# Predicted effects of interface changes in a nanobody against a Pedobacter molybdopterin-binding protein

The most heavily engaged feature of this site was a helix glutamate, an acidic side chain that the starting binder met with several residues of its second binding loop (CDR2). The target was a molybdopterin-binding protein from unclassified Pedobacter, and the binder was a nanobody. Complex structures were predicted by computer, and the effects on binding were judged from those models; nothing here was measured.

Target sequence: MKYLFAIFILCGMNSQAQESKQFTIEGDVKQKLTINLASLSNYKKVSIDSITILNHLLQRKSSIKNIKGVPLKEILSQVEINESSPKKLSEYYLVCSATDNYKVVFSWNEVFNAKSENNILILTDFVADPEKAEKGNIAMIATTDVATGRRFVKGLNKISIHKVN

Starting binder sequence: QVQLQESGGGLVQAGGSLRLSCAASGYTVSDYYNGWYRQAPGKEREFVAAILLFGSTNYADSVKGRFTISRDNAKNTVYLQMNSLKPEDTAVYYCAARLGGSALLKYWGQGTQVTVSS

Residues are numbered sequentially along each chain, not by an antibody scheme. The glutamate is target Glu74. In the starting model, binder Leu52, Leu53, Phe54, Gly55 and Ser56 all contacted it. The third loop (CDR3) ran past target Glu80, Ile81, Glu83 and Trp108, with binder Arg98 and Lys106 both forming salt bridges to Glu80. Each candidate below was compared with the baseline, the best design up to that point.

1. Gly100Ser/Gly101Ser/Ala103Pro changed three CDR3 positions. Gly100 lay lightly against target Ser77 and Phe112, the backbone of Gly101 hydrogen-bonded to Trp108, and Ala103 packed against Glu83. When these changes were introduced into the baseline, binding was predicted to be much weakened, and the baseline stood. The model settled on no reliable arrangement, so there were no new contacts to read. Proline's rigidity may have disturbed the loop, but the three changes cannot be separated.

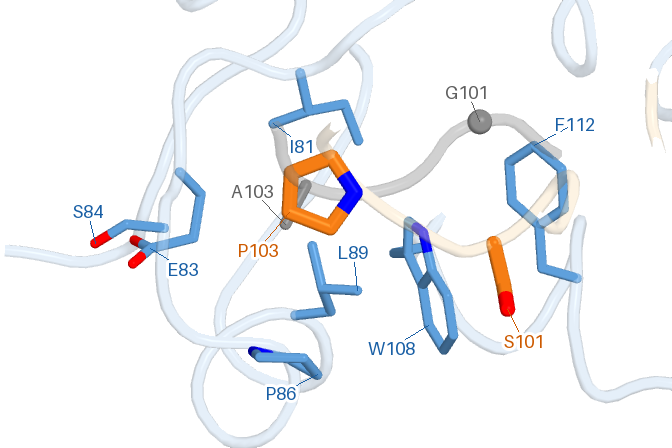
Close-up of Ala103Pro and Gly101Ser, with the old side chains gray, the new ones orange and target residues including Glu83, Leu89, Trp108 and Phe112 blue. Here and below, any dashes link polar atoms that lie close in one sampled model; the description keeps to bonds found in a majority of the models.

2. Gly100Pro/Lys106Tyr again altered CDR3. Gly100 made only light contact with target Ser77 and Phe112, while Lys106 formed a salt bridge with Glu80. The predicted binding call for this pair was a large loss, and the baseline was kept. No dependable pose emerged. Tyrosine carries no positive charge to pair with Glu80, which probably contributed.

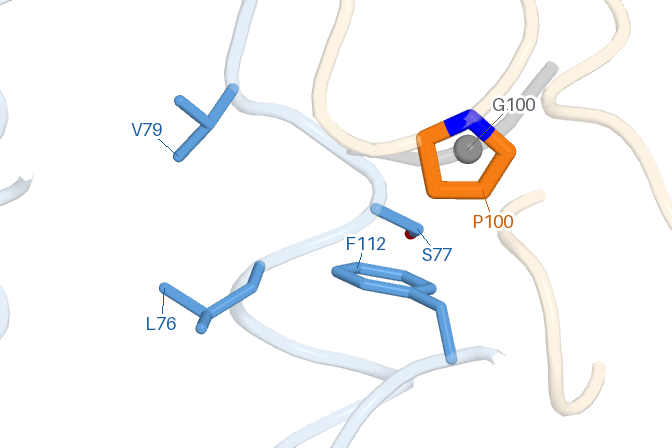
Close-up of Gly100Pro, laid onto the earlier design's pose, near target Leu76, Ser77, Val79 and Phe112.

3. Ser56Arg/Gly100Tyr/Gly101Ser joined a CDR2 change to two in CDR3. Ser56 packed on target Tyr43 and Glu74, and hydrogen-bonded to Glu74 through both backbone and side chain and to the backbone of Lys44. Gly100 sat lightly by Ser77 and Phe112, and the backbone of Gly101 bonded to Trp108. Candidate vs. baseline: predicted far weaker, and not adopted. The interface could not be placed with confidence. Arginine is much larger than serine and may not have fitted so closely contacted a spot.

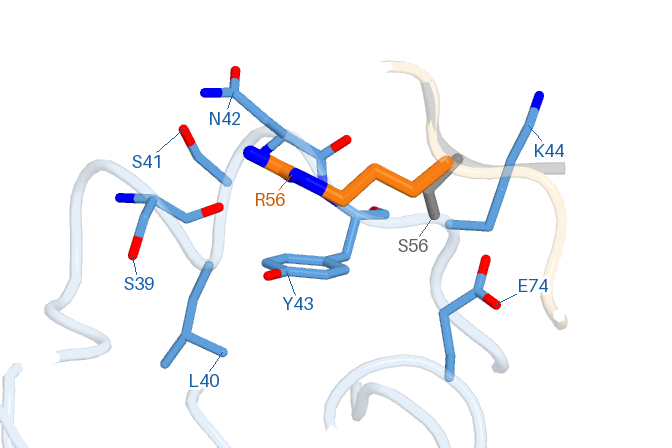
Close-up of Ser56Arg, laid onto the earlier design's pose, near target Tyr43, Lys44 and Glu74.

4. Gly55Val/Ser56Ile/Gly101Met put hydrophobic side chains at three positions. The backbone of Gly55 hydrogen-bonded to target Glu74, Ser56 held its contacts with Tyr43, Lys44 and Glu74, and the backbone of Gly101 bonded to Trp108. With these changes introduced into the baseline, binding was predicted to be much weakened, so the baseline was unchanged. Again the modelled pose was unreliable. Isoleucine cannot replace the hydrogen bonds of the serine side chain, a likely part of the cost.

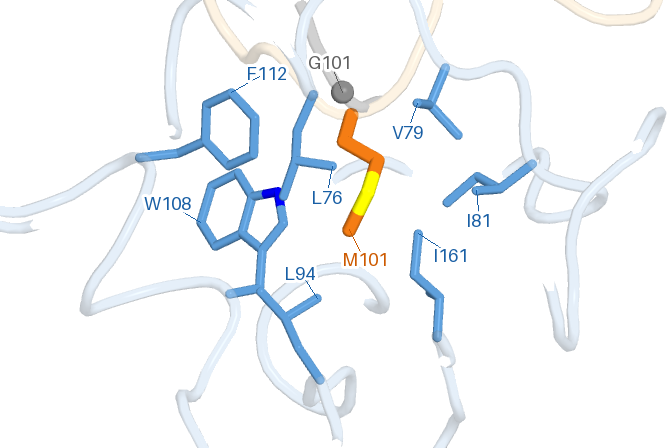
Close-up of Gly101Met near target Val79, Ile81, Trp108 and Phe112.

5. Ser102Leu/Leu105Lys changed two more CDR3 residues. Ser102 shared a backbone-to-backbone hydrogen bond with target Ile81, and Leu105 only grazed Pro86. The predicted binding call was a gain, and both changes were carried into a new baseline. Leu102 now packed on Phe112 and Asn113, Leu104 added packing on Leu89, and Lys105 had no steady contact with the target. The Ile81 bond was gone, as was one from Arg98 to the backbone of Gln78. Leucine's hydrophobic contact with Phe112 plausibly helped, although the pair was tested only together.

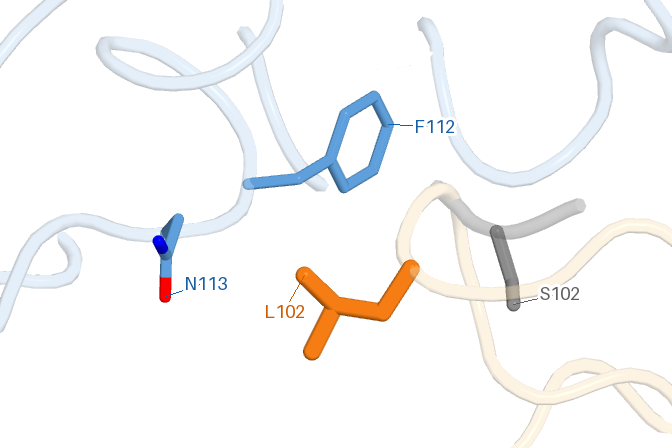
Close-up of Ser102Leu, with the old binder laid onto the new pose, near target Phe112 and Asn113.

6. Leu52Phe/Arg98Lys spanned CDR2 and CDR3. Leu52 packed on target Tyr43, Glu74 and Gln78. Arg98 packed on Glu80, formed a salt bridge with it, and hydrogen-bonded to the backbone of Ser77. Candidate vs. baseline: predicted weaker, so neither change was kept. Phe52 held the same three contacts and Tyr33 gained packing on Ser77, but Lys98 made only light touches. Leu53 lost its packing on Ser77, and Asn58 its hydrogen bond to Gln78. Lysine has less hydrogen-bonding capacity than arginine, which may explain part of the decline.

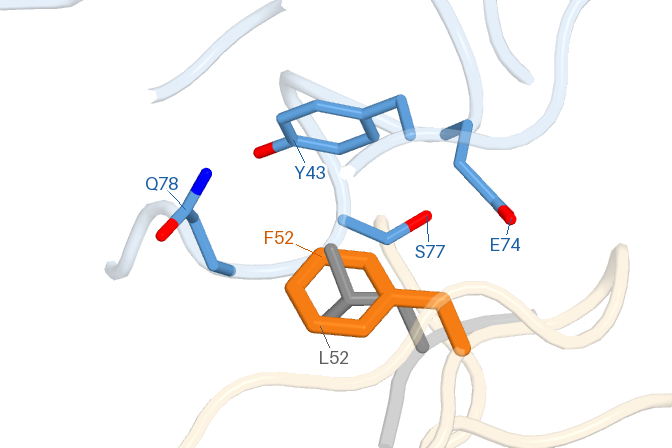
Close-up of Leu52Phe near target Tyr43, Glu74, Ser77 and Gln78.

7. Phe54Tyr/Asn58Leu/Ala103Gly altered two CDR2 positions and one in CDR3. Phe54 packed on target Pro71, Lys73, Glu74 and Glu117, with a backbone hydrogen bond to Glu74. Asn58 hydrogen-bonded to Gln78, and Ala103 lightly touched Leu89. When the three were introduced into the baseline, binding was predicted to improve, and all became part of the new baseline. Tyr54 kept most of the packing and added a side-chain hydrogen bond to the backbone of Glu117. Leu58 packed on Tyr43 and Gln78, while Gly103 still only brushed Leu89. Leu52 lost its packing on Gln78, and Arg98 its salt bridge with Glu80. Tyrosine's combination of aromatic ring and hydroxyl may have helped, but no single change was isolated.

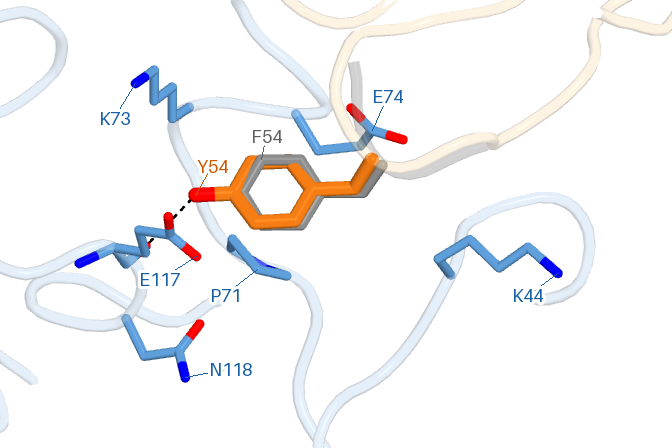
Close-up of Phe54Tyr near target Pro71, Lys73, Glu74 and Glu117.

8. Gly101Tyr/Gly103Leu/Leu104Lys enlarged two glycines and placed a charge at position 104. The backbone of Gly101 bonded to target Trp108, Gly103 grazed Leu89, and Leu104 packed on Ile81, Glu83, Ser84, Ser85, Pro86 and Leu89. The predicted binding call was a large loss, and the baseline stayed in place. The model gave no trustworthy pose. Lysine's charge is probably a poor substitute for leucine beside Ile81, Pro86 and Leu89.

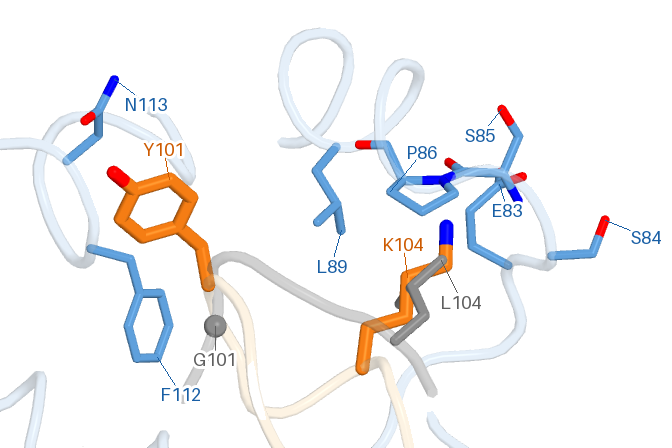
Close-up of Leu104Lys and Gly101Tyr, laid onto the earlier design's pose, near target Glu83, Pro86, Leu89 and Phe112.

9. Tyr33Phe/Leu102His paired the first loop, CDR1, with CDR3. Tyr33 packed on target Gln78, and Leu102 on Phe112 and Asn113. Candidate vs. baseline: predicted far weaker, and set aside. Phe33 still packed on Gln78, but His102 turned to Leu89 and Trp108, and the backbone bond from Gly101 to Trp108 disappeared. Arg98 regained its salt bridge with Glu80 and its bond to the backbone of Gln78, evidently without making up the deficit. Histidine is more polar than leucine and may suit this hydrophobic patch less well.

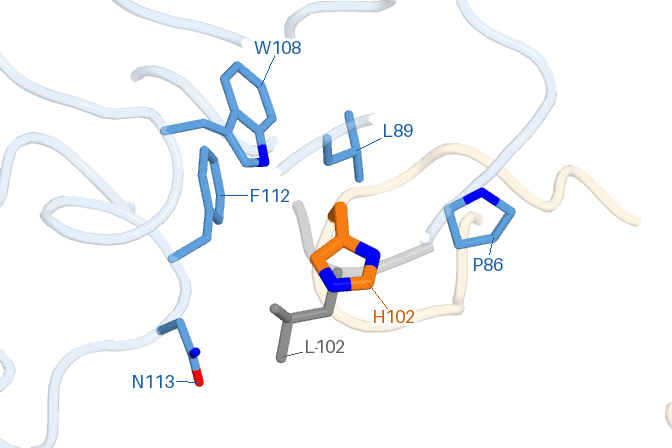
Close-up of Leu102His near target Leu89, Trp108, Phe112 and Asn113.

10. Tyr54Arg/Arg98His/Gly100Asp changed charge at three positions. Tyr54 packed on target Pro71, Lys73 and Glu74 and bonded to Glu74 and the backbone of Glu117. Arg98 packed on Glu80 and bonded to the backbone of Ser77, while Gly100 touched Phe112 lightly. With these changes in the baseline, binding was predicted to be much weakened, and none was retained. No firm pose was found. Arg54 lacks the aromatic ring of tyrosine, one plausible contributor among three.

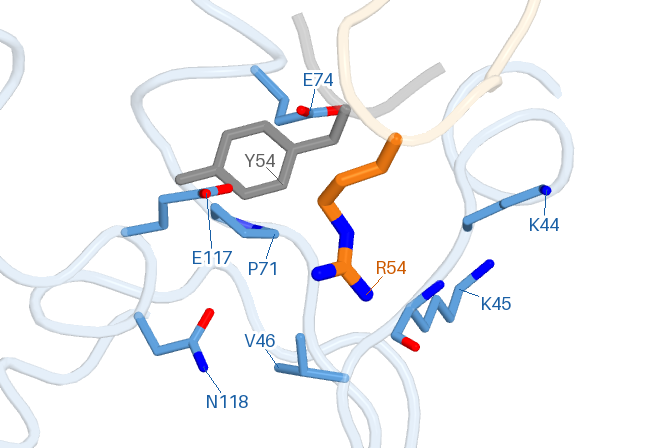
Close-up of Tyr54Arg near target Pro71, Glu74 and Glu117.

11. Gly101Asn/Leu102Phe enlarged two neighboring CDR3 residues. The backbone of Gly101 bonded to target Trp108, and Leu102 packed on Phe112 and Asn113. The predicted binding call was a large loss, leaving the baseline as it was. The modelled interface was not dependable. The added bulk may have crowded the loop, but which residue mattered more is unknown.

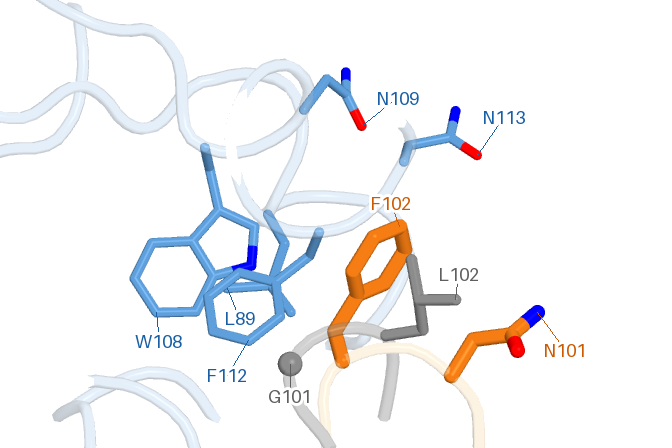
Close-up of Leu102Phe and Gly101Asn near target Leu89, Trp108, Phe112 and Asn113.

12. Leu52Asn/Gly103Ile made one position polar and another bulky. Leu52 packed on target Tyr43 and Glu74, and Gly103 lightly touched Leu89. Candidate vs. baseline: predicted far weaker, and the baseline held. No reliable contacts could be assigned. Asparagine offers less hydrophobic surface than leucine to Tyr43, which may have contributed.

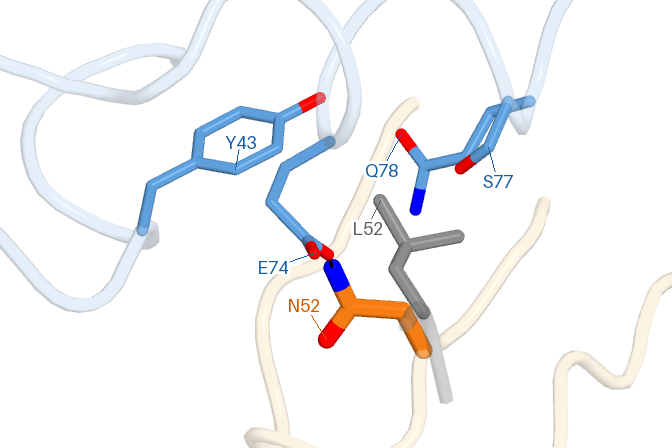
Close-up of Leu52Asn near target Tyr43, Glu74, Ser77 and Gln78.

13. Leu52Met/Tyr54Ala/Leu102Thr changed three contact residues. Leu52 packed on target Tyr43 and Glu74. Tyr54 packed on Pro71, Lys73 and Glu74 and bonded to Glu74 and the backbone of Glu117. Leu102 packed on Phe112 and Asn113. When these were introduced into the baseline, binding was predicted to be much weakened, so they were dropped. Met52 kept its contacts, but Ala54 retained only the backbone bond to Glu74, and Thr102 packed on Leu89 instead. Leu104 lost packing on Ile81, Glu83 and Ser85, though Arg98 regained its Gln78 backbone bond and Glu80 salt bridge. Alanine is probably too small to replace tyrosine's packing.

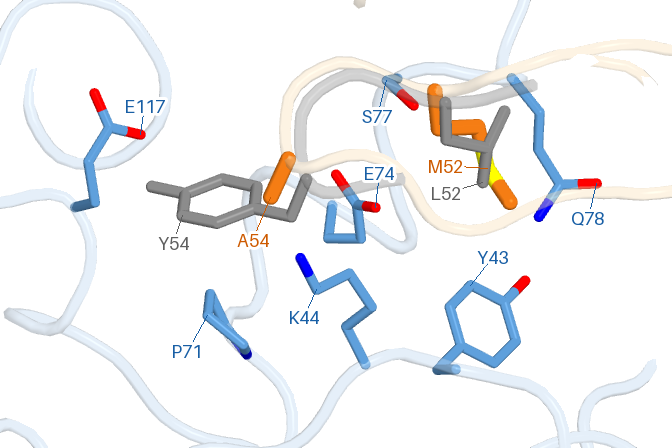
Close-up of Tyr54Ala and Leu52Met near target Tyr43, Pro71, Glu74 and Glu117.

14. Leu52Gly/Gly101His/Leu104Arg removed one side chain and introduced two larger or charged ones. Leu52 packed on target Tyr43 and Glu74, the backbone of Gly101 bonded to Trp108, and Leu104 packed on the surface from Ile81 to Leu89. The predicted binding call was a large loss, and the baseline remained. The binder shifted on the target. Gly52 only grazed Gln78, His101 bonded to the backbones of Leu76 and Val79 and packed on Phe112, and Arg104 had no steady contact. Tyr33 and Tyr37 gained hydrogen bonds to Glu74 and Glu80, while Leu53 lost its contacts with Lys73, Glu74 and Ser77. Losing two leucine side chains from the interface probably outweighed the new polar contacts.

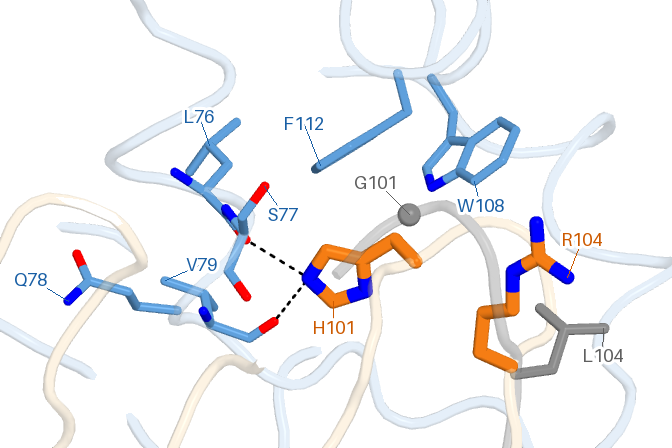
Close-up of Leu104Arg and Gly101His, with the old binder laid onto the new pose, near target Leu76, Val79, Trp108 and Phe112.

15. Leu52Trp/Leu102Gln/Gly103Arg changed one CDR2 and two CDR3 positions. Leu52 packed on target Tyr43 and Glu74, Leu102 on Phe112 and Asn113, and Gly103 lightly touched Leu89. Candidate vs. baseline: predicted far weaker, and not carried forward. No confident arrangement was obtained. Glutamine is a polar replacement for leucine beside Phe112, a possible factor alongside the bulk added at 52 and 103.

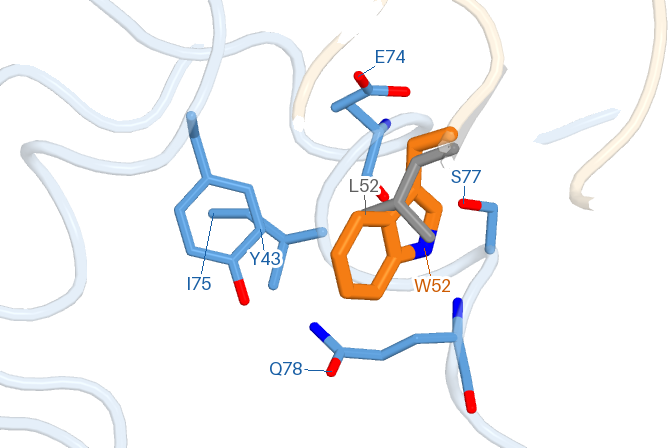
Close-up of Leu52Trp, laid onto the earlier design's pose, near target Tyr43, Glu74, Ser77 and Gln78.

16. Tyr54Arg/Leu58Trp/Leu102Phe introduced three large side chains. Tyr54 packed on target Pro71, Lys73 and Glu74 and bonded to Glu74 and the backbone of Glu117. Leu58 packed on Tyr43 and Gln78, and Leu102 on Phe112 and Asn113. With these changes introduced into the baseline, binding was predicted to be much weakened, and the baseline stood. Yet Arg54 formed a salt bridge with Glu117, Trp58 packed on Ser39, Asn42 and Tyr43, and Phe102 reached Leu76, Ile81, Trp108, Phe112 and Ile161. Leu52 also regained Gln78. These contacts do not explain the poor result.

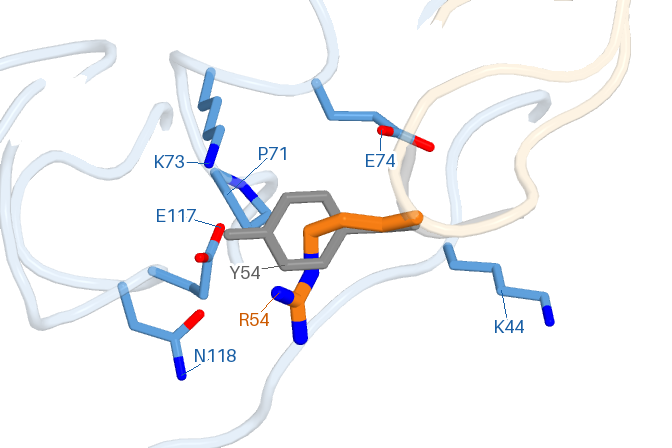
Close-up of Tyr54Arg near target Pro71, Lys73, Glu74 and Glu117.

The best design overall was candidate 7, which carried Ser102Leu, Leu105Lys, Phe54Tyr, Asn58Leu and Ala103Gly. It was predicted to bind far better than the starting binder, with a confidently modelled interface.

Best binder sequence: QVQLQESGGGLVQAGGSLRLSCAASGYTVSDYYNGWYRQAPGKEREFVAAILLYGSTLYADSVKGRFTISRDNAKNTVYLQMNSLKPEDTAVYYCAARLGGLGLKKYWGQGTQVTVSS

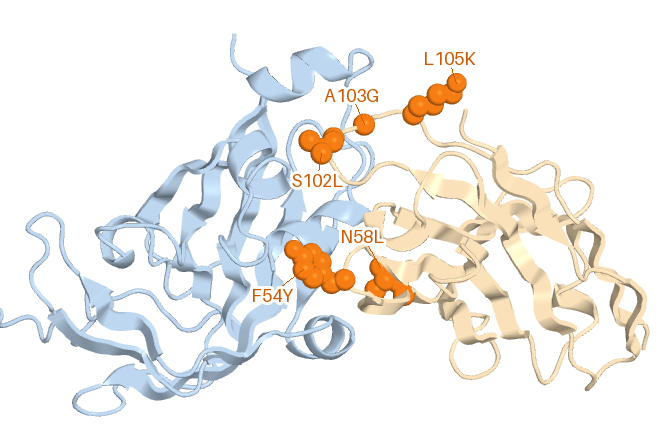
The whole final complex, with the target pale blue, the binder pale orange and the side chains that differ from the start shown as orange spheres.

The predictions favor a binder that surrounds Glu74 with CDR2 and lays hydrophobic CDR3 side chains along the neighboring surface. At 54, they favor an aromatic residue with a hydroxyl: tyrosine appeared in the best design, while candidates with arginine or alanine there fared much worse. At 52, leucine is the safest choice, since every candidate replacing it lost ground, even where phenylalanine or methionine kept the same contacts. Leucine at 58 packs on Tyr43 and Gln78. Ser56 is best left small and able to hydrogen-bond, and Gly55 is best left alone.

In CDR3, leucine at 102 suits Phe112 and Asn113, and leucine at 104 suits the surface around Ile81, Pro86 and Leu89, where lysine and arginine accompanied large predicted losses. Positive charge belongs instead near Glu80, at Arg98 and Lys106. Glycines 100 and 101 are best kept, and position 103 is best kept small. Because every candidate combined changes, these are preferences for whole combinations, not proven effects of single residues. The last candidate adds a caution: more contacts in a model do not guarantee a better predicted binder.